A binder for this site on the Abi family protein from uncultured Acetatifactor sp. faces a mixed surface. Leucine, isoleucine and alanine side chains offer nonpolar area to bury, but they lie among charged and polar groups that are costly to remove from water without a partner. All structures and binding effects described here are computed predictions, not experimental measurements.

Target sequence: MLRAPASMISWLCASLKAKISLHFHAVSEKELAQYLKTLTHFRNVCAHNERLFSFRCRIDIPDTRLHGKLSIPRKGTQYLQGKSDLFAVVIALRYLLSRKDFSTFRQELSRLISTLLKQSPMLPEERLLTAMGFPVGWKSLTRYRL

Starting minibinder, 66 residues: MSDENLSEEEWARRIARFIAERYPPYFDEAGEAAPDGSGPPYWTEEQIDAYVEKVIRFYRDLRRRQ

Computed backbone of the complex, before any changes:
């Protein structure tokens, strides 16, 4: 039942296909490759699959300061979310987009999630965020320094 | 780009090149990342090519390790 609406899929797919206007943060060549691989996998999912919310990439993005700042839970040394899920895309874009462009992206994503929840009143926000890999308080990622 | 595999890697290459041309990563002589928003002048074409090829080498290796 946790299917992304067509408008959200279309918007994310367009965002991932666009030539990104970047404000580069100190990211190594290996880290950039991990981010780019994750973005291409989700771009393909957006083009071919309505199960965007539950999709999990075969590769992880690196552990980042944001994982710690957002208090993402761990099992041993491994973060339980934000590594191969849709939230990993959000973290990747925080590192790749300018502050202005990321703020716009986050605002629109938040608006689309709110719209979905209003249209599906039986769907708890926590269940949707968990399926997508979003921690509680995820919107505050724009205020953390990288 | 007629092939999805070619589009995937080519998309990644274009993004990496776009980054290197406009916002090159900056590390000081000791290898430390530049503090908060300070960066070097733009790279030469050779530096950009080397950066992009290094990123793409890592990109290719990731599909074999996952």
């Amino acid at each position: 039942m946790l299917r992304a609406p067509a408008s959200m899929i279309s918007w994310l797919c367009a965002s991932l296909k666009a030539k990104i206007s970047l404000h580069f943060h100190a990211v190594s060549e290996k880290e950039l490759a991990q981010y780019l691989k994750t973005l291409t996998h989700f771009r393909n999912v957006c083009a071919h699959n309505e199960r965007l919310f539950s999709f999990r990439c075969r590769i992880d993005i690196p552990d980042t300061r944001l994982h710690g700042k957002l208090s993402i839970p761990r099992k041993g040394t491994q973060y339980l979310q934000g590594k191969s899920d849709l939230f990993a895309v959000v973290i990747a874009l925080r590192y790749l987009l300018s502050r202005k462009d990321f703020s716009t992206f986050r605002q629109e994503l938040s608006r689309l999630i709110s719209t979905l929840l209003k249209q599906s009143p039986m769907l708890p926000e926590e269940r949707l965020l968990t399926a997508m890999g979003f921690p509680v308080g995820w919107k505050s990622l724009t205020r953390y320094r990288l | 780009m007629s092939d999805e595999n070619l589009s995937e890697e080519e998309w990644a290459r274009r993004i990496a090149r776009f980054i290197a041309e406009r916002y090159p990563p900056y590390f000081d002589e000791a290898g430390e990342a530049a503090p908060d928003g300070s960066g070097p002048p733009y790279w030469t074409e050779e530096q950009i090519d080397a950066y992009v090829e290094k990123v793409i080498r890592f990109y290719r290796d990731l599909r074999r390790r996952q």

The binder meets the target with two helices and adjoining loops. Each step mutates the baseline, the best design so far, which is initially the starting sequence.

## Step 1: positions 12 and 15

Mutating Ala12 to Tyr and Ile15 to Tyr in the binder's first helix is predicted to weaken binding. Both original residues rest against target Leu36, and the variant has no reliable docking position. Two phenol rings may be too bulky for this nonpolar contact, although their effects cannot be separated.

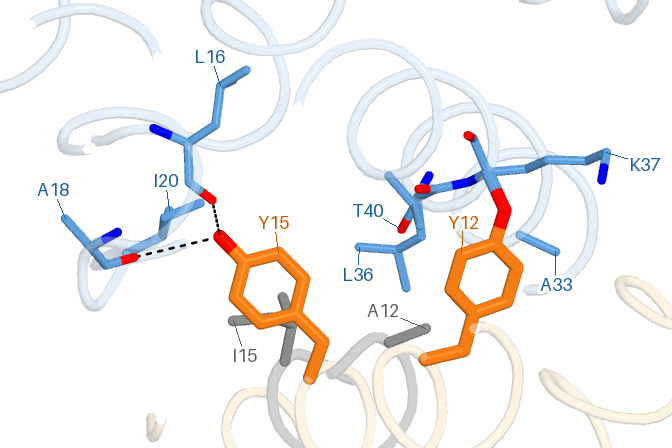
Ala12 to Tyr and Ile15 to Tyr, with old side chains in gray, new ones in orange and target residues, including Leu16, Ile20 and Leu36, in blue. Here and below, any dashes link polar atoms that lie close in one sampled model; the discussion ignores those that don't recur across predictions.

## Step 2: position 54

Lys54 to Thr, in the binder's second helix, is disfavored by the calculation. The lysine lies against target Glu29, whereas the variant's placement is uncertain. Threonine probably lacks the reach and positive charge that suit this acidic neighbor, and it is also a poorer helix former.

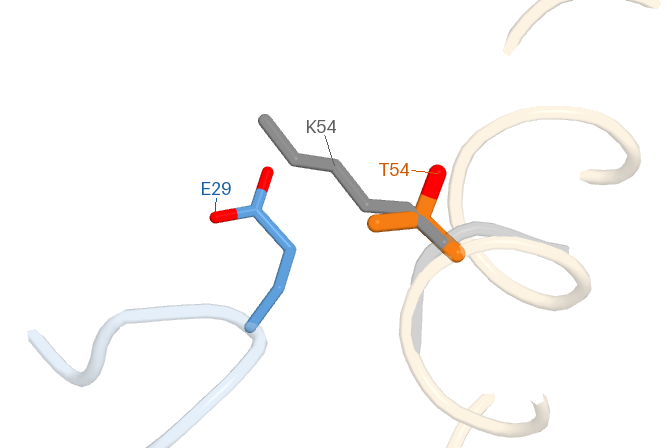
Lys54 to Thr beside target Glu29, with the variant overlaid on the baseline pose.

## Step 3: position 59

Changing binder Tyr59 to Glu is expected to reduce affinity. From the second helix, the tyrosine contacts target Leu36 and Lys37 and hydrogen-bonds to Thr40. No dependable complex emerges with glutamate, suggesting that a negative charge near Lys37 cannot replace the ring and its hydroxyl.

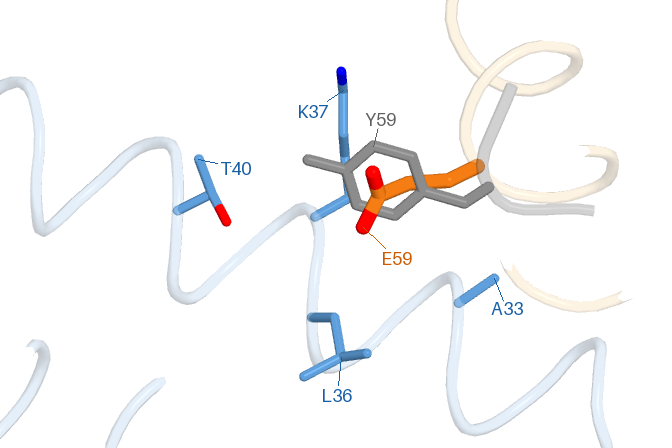
Tyr59 to Glu with target Ala33, Leu36, Lys37 and Thr40.

## Step 4: positions 12 and 23

A binder carrying Ala12 to Tyr and Tyr23 to Ile ranks worse. In the baseline, Ala12 meets target Leu36, while loop residue Tyr23 lies along target Leu22, His23 and Phe24 and hydrogen-bonds to the Leu22 backbone. The variant cannot be placed with confidence. Isoleucine has no side-chain donor for that bond, but crowding at position 12 could also be responsible.

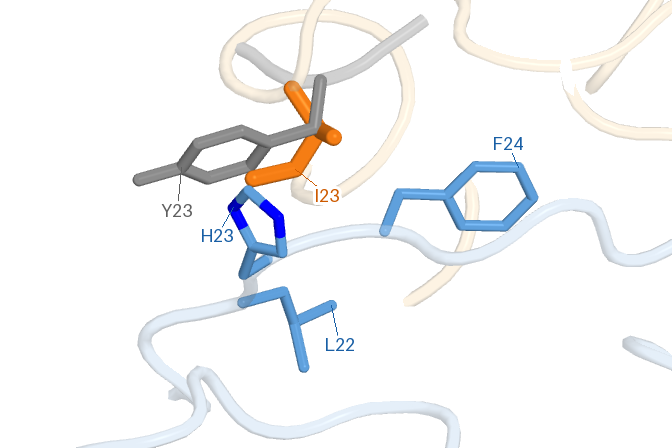
Tyr23 to Ile near target Leu22, His23 and Phe24, overlaid on the baseline pose.

## Step 5: positions 11 and 55

With binder mutations Trp11 to His and Val55 to Phe, the modelled interface deteriorates. Trp11, in the first helix, covers target Leu39, Thr40 and Arg43, and Val55, in the second, sits against target Glu29, Leu32 and Ala33. Histidine offers less nonpolar surface and phenylalanine needs more room, either of which might explain why no clear binding mode remains.

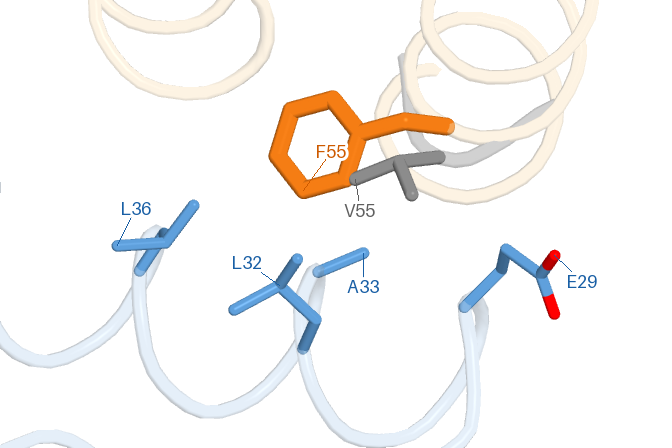
Val55 to Phe among target Glu29, Leu32, Ala33 and Leu36.

## Step 6: positions 8 and 51

Glu8 to Tyr and Tyr51 to Lys, one in each binder helix, leave predicted binding about the same. The binder, however, adopts a different pose. Position 8 trades a hydrogen bond with target Thr40 for packing against target Leu123, and position 51 leaves target Glu29 and Leu32 without finding a lasting partner. A similar ranking can thus conceal a different interface. The starting design remains the baseline.

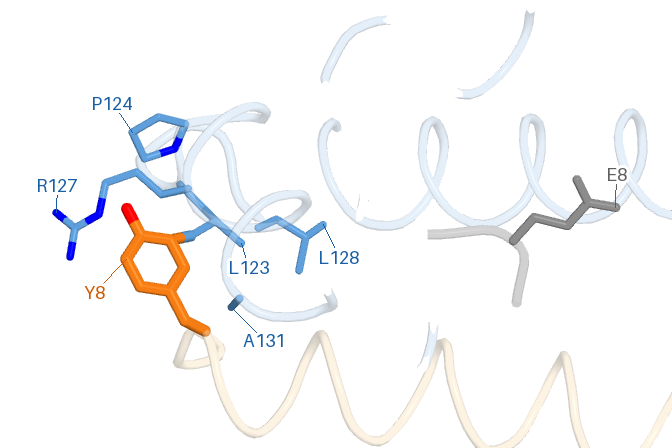
Glu8 to Tyr near target Leu123, Pro124 and Arg127, with the old binder overlaid on the new pose.

## Step 7: positions 24 and 55

The calculation disfavors Pro24 to Thr combined with Val55 to Tyr. Binder loop residue Pro24 only grazes target Phe24, while Val55 is seated against the target helix around Leu32 and Ala33. The variant's docking is unresolved. An aromatic ring may again overfill position 55, though losing proline could also loosen the loop.

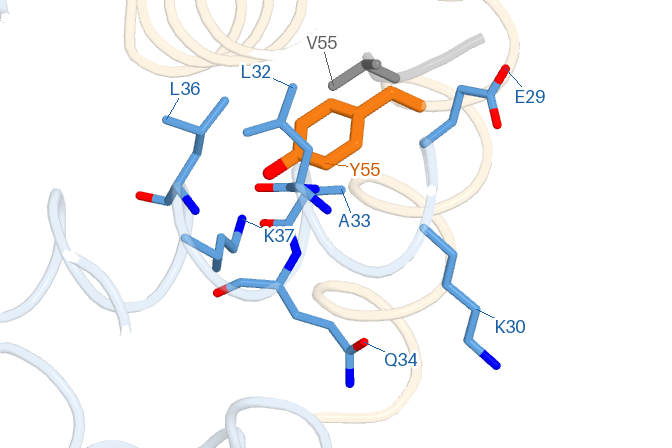
Val55 to Tyr near target Glu29, Leu32 and Ala33, overlaid on the baseline pose.

## Step 8: positions 16 and 59

Ala16 to Tyr together with Tyr59 to Asp is predicted to weaken binding. Ala16, in the binder's first helix, makes only glancing contact with target Leu32 and Leu36, and the variant yields no trustworthy pose. Aspartate probably cannot reproduce the packing of Tyr59 against target Leu36 and Lys37, and the separate effect of enlarging position 16 is unknown.

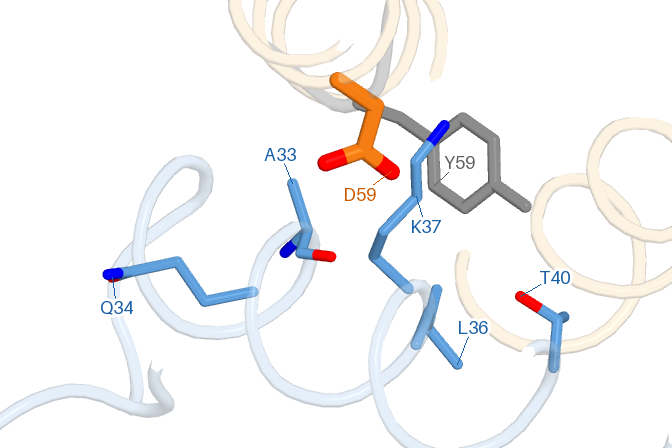
Tyr59 to Asp near target Leu36, Lys37 and Thr40, overlaid on the baseline pose.

## Step 9: positions 55 and 59

The combination of Val55 to Ala and Tyr59 to Gln ranks worse. Between them, the original binder residues span the target helix from Glu29 to Thr40. Both replacements remove nonpolar surface from the second helix, a plausible reason that the variant finds no well-defined position.

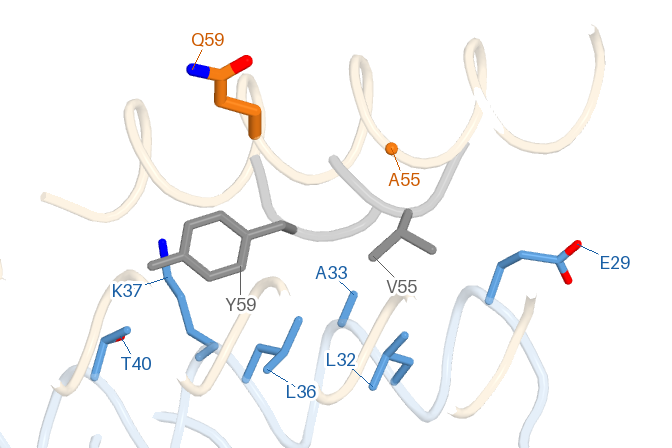
Val55 to Ala and Tyr59 to Gln facing target Leu32, Ala33, Leu36 and Thr40, overlaid on the baseline pose.

## Step 10: positions 15 and 36

Mutating binder Ile15 to Lys and Asp36 to Glu is expected to reduce affinity. Ile15 contacts target Leu36, whereas Asp36 lies in a loop with no persistent target partner. The variant's pose is uncertain. Placing a charge against leucine seems the likelier cost, but this pair does not isolate it.

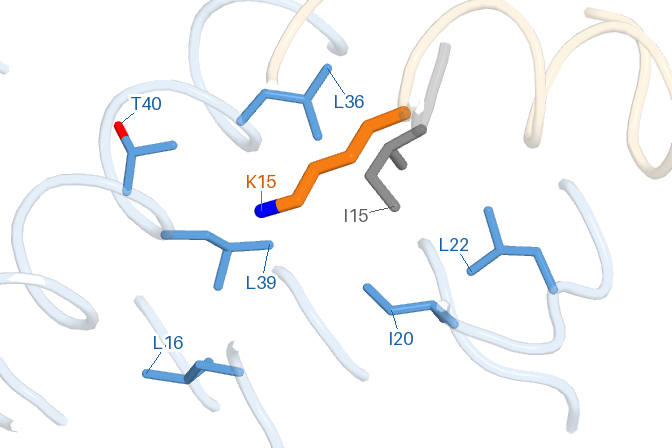
Ile15 to Lys near target Leu16, Ile20 and Leu36, overlaid on the baseline pose.

## Step 11: position 8

Glu8 to Asp, in the binder's first helix, is predicted to strengthen binding greatly. Glutamate touches and hydrogen-bonds to target Thr40. Aspartate keeps the packing but replaces that bond with a salt bridge to target Arg43 and a hydrogen bond to Asn44. Since the charge is unchanged, the shorter side chain probably positions its carboxylate better for this polar patch.

The pose also shifts. The backbone of binder Leu6 gains a hydrogen bond to target Arg43, binder Pro25 loses contact with target Phe24, and binder Arg64 approaches the similarly charged target Arg58. The gains apparently outweigh these possible costs, and the variant becomes the baseline.

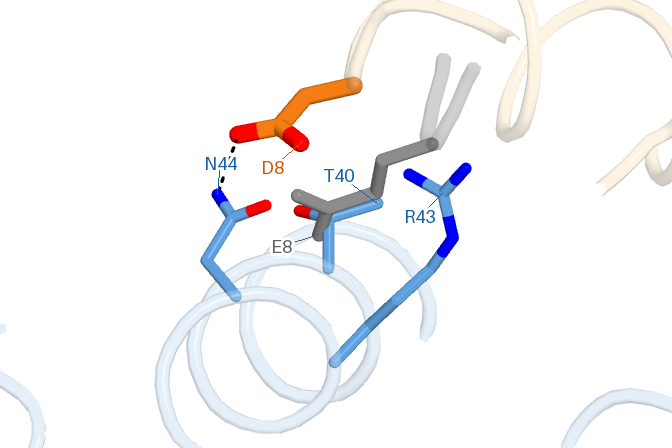
Glu8 to Asp with target Thr40, Arg43 and Asn44, the old binder overlaid on the new pose.

## Step 12: position 29

Changing the binder's own Glu29 to Leu leaves the ranking essentially unchanged. Neither side chain engages the target consistently from this loop position, so the added nonpolar surface presumably goes unused. The mutation is not kept.

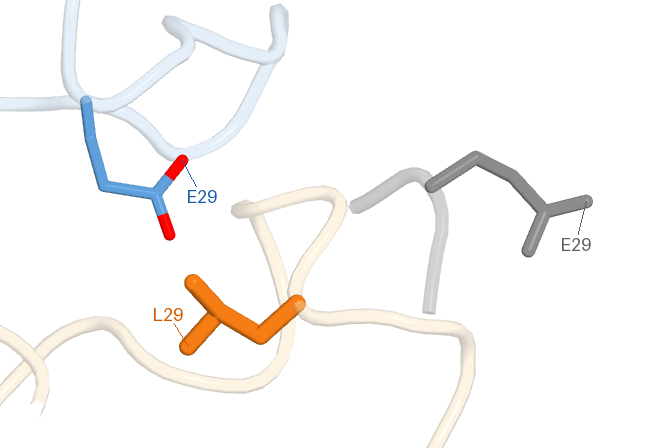
Binder Glu29 to Leu and target Glu29, with the old binder overlaid on the new pose.

## Step 13: positions 51 and 59

With Tyr51 to Trp and Tyr59 to Asn in the binder's second helix, the modelled interface deteriorates. Tyr51 originally lies against target Glu29 and Leu32, and Tyr59 against target Leu36, Lys37 and Thr40. The variant docks differently, with Trp51 merely brushing target Thr40 and Asn59 scarcely reaching target Phe24 and Glu29. The lost packing probably accounts for the decline.

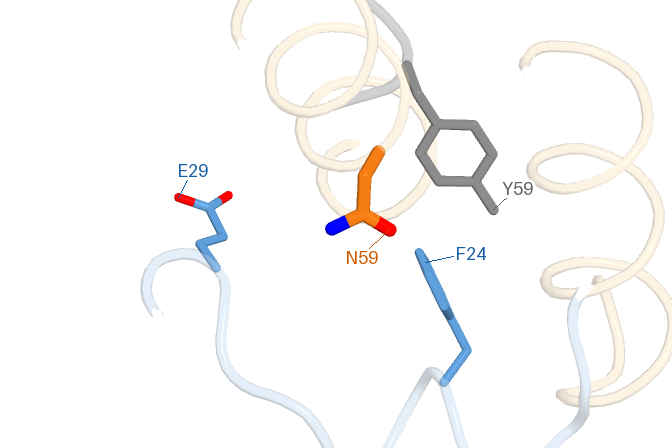
Tyr59 to Asn with target Phe24 and Glu29, the old binder overlaid on the new pose.

## Step 14: positions 15 and 62

Ile15 to Trp with Leu62 to Glu ranks far worse. In the baseline, binder Ile15 fits against target Leu16 and Leu36, and Leu62, just beyond the second helix, contacts target Ala33, Gln34 and Lys37. No reliable complex is obtained. Excess bulk at one position and lost nonpolar packing at the other may both contribute.

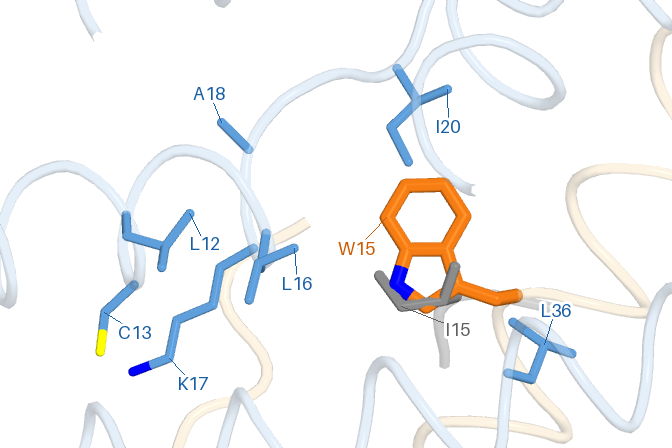
Ile15 to Trp among target Leu16, Lys17, Ile20 and Leu36.

## Step 15: position 59

Binder Tyr59 to Asn, now alone, is strongly disfavored by the calculation. Besides its packing, the baseline tyrosine hydrogen-bonds to target Thr40 and makes a backbone hydrogen bond with target Lys37. With asparagine, the binder has no clear placement. As with glutamate, a polar group appears insufficient without the ring's reach and surface.

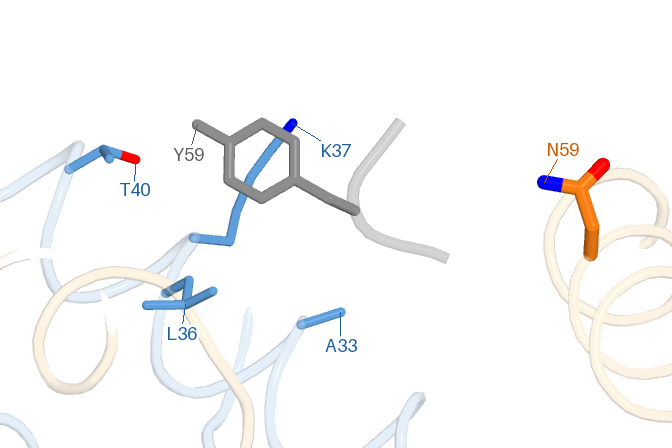
Tyr59 to Asn near target Leu36, Lys37 and Thr40, overlaid on the baseline pose.

## Step 16: positions 26 and 54

Binder mutations Tyr26 to Arg and Lys54 to Arg are together expected to enhance affinity. Arg54 retains the lysine's contact with target Glu29 and adds a salt bridge to it, while loop position 26 has no stable target contact before or after. Elsewhere, binder Ile15 gains packing against target Ile20, and binder Arg14 comes near the like charge of target Lys17.

A guanidinium group pairs well with a carboxylate, making Arg54 a plausible contributor, but neither mutation is tested alone. Both join Asp8 in the baseline.

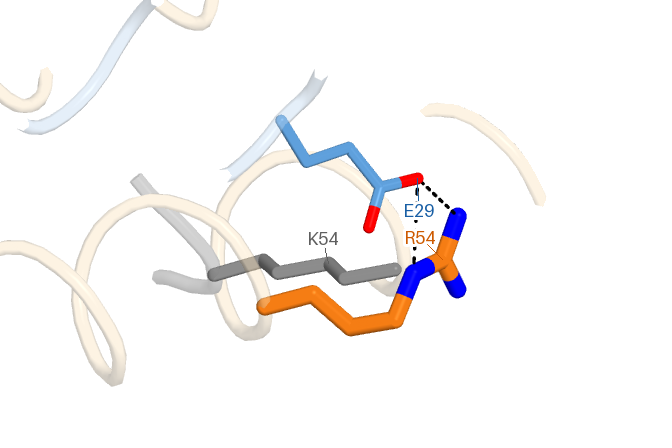
Lys54 to Arg beside target Glu29.

## Step 17: positions 15 and 23

Ile15 to Phe plus Tyr23 to Phe is predicted to weaken binding sharply. As the pose shifts, binder position 15 keeps target Leu36 but exchanges Lys17 and Ile20 for Leu22, and position 23 moves from target Ser21 and Leu22 to Phe24. Binder Phe18 and Arg14 also leave target Lys17. The disrupted packing seems to cost more than any relief of charge repulsion returns, though each mutation's share is unknown.

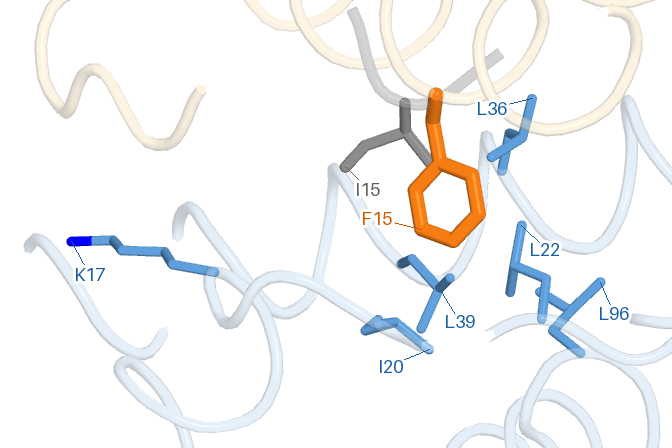
Ile15 to Phe with target Lys17, Ile20, Leu22 and Leu36.

## Step 18: position 38

Ser38 to Tyr, in the binder's connecting loop, ranks worse. Neither residue makes sustained contact with the target, so the contacts do not explain this result. Serine is retained.

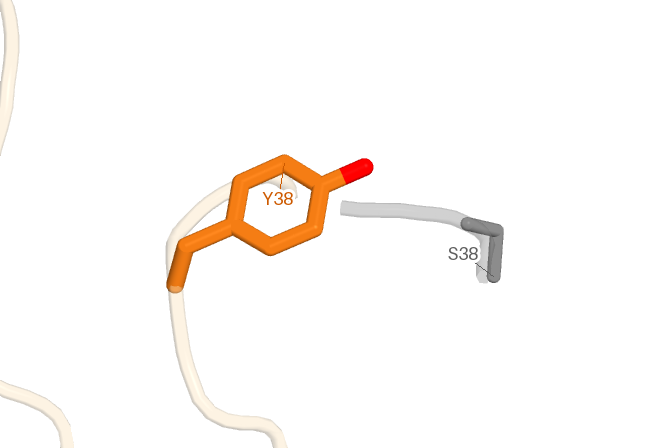
Ser38 to Tyr, with the old binder overlaid on the new pose and no target residue near enough to draw.

## The resulting design and the target's preferences

The best design is that of step 16, carrying Glu8 to Asp, Tyr26 to Arg and Lys54 to Arg. It ranks far better than the start, and its interface is predicted with confidence.

Final sequence: MSDENLSDEEWARRIARFIAERYPPRFDEAGEAAPDGSGPPYWTEEQIDAYVERVIRFYRDLRRRQ

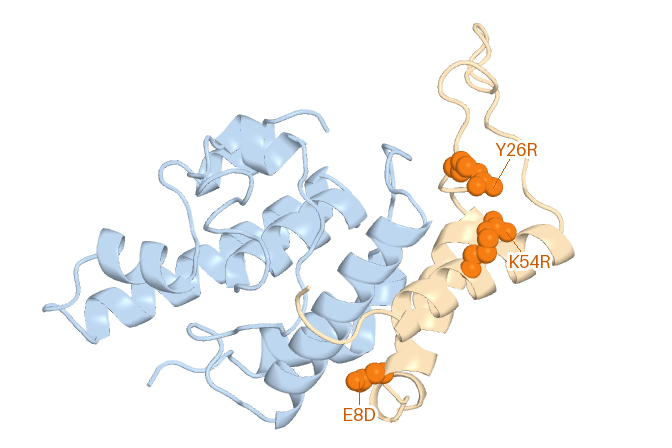
The whole final complex, with the target in pale blue, the binder in pale orange and side chains that differ from the start as orange spheres.

The predictions favor a closely fitted nonpolar center flanked by complementary charges. In the binder's first helix, Trp11 covers target Leu16 and Leu39, while Ala12, Ile15, Phe18 and Ile19 share the surface formed by target Ile20, Leu22, Leu32 and Leu36. Binder Tyr51, Val55, Phe58, Tyr59 and Leu62 follow the target helix from Glu29 to Thr40. Tyrosine at 59 has the most direct support among these, probably because it combines packing with hydrogen bonding. Small alanine at 12, branched aliphatic residues at 15 and 55, tryptophan at 11, tyrosine at 23 and leucine at 62 also appear worth keeping, although that evidence comes from paired mutations.

At the edges, the calculation strongly favors aspartate at binder position 8, facing target Arg43 and Asn44. It also favors arginine at 54, opposite target Glu29, at least alongside Arg26. The predictions argue against aromatic bulk at 12, 15 or 55, charge at 15, and smaller polar or acidic replacements for Tyr59.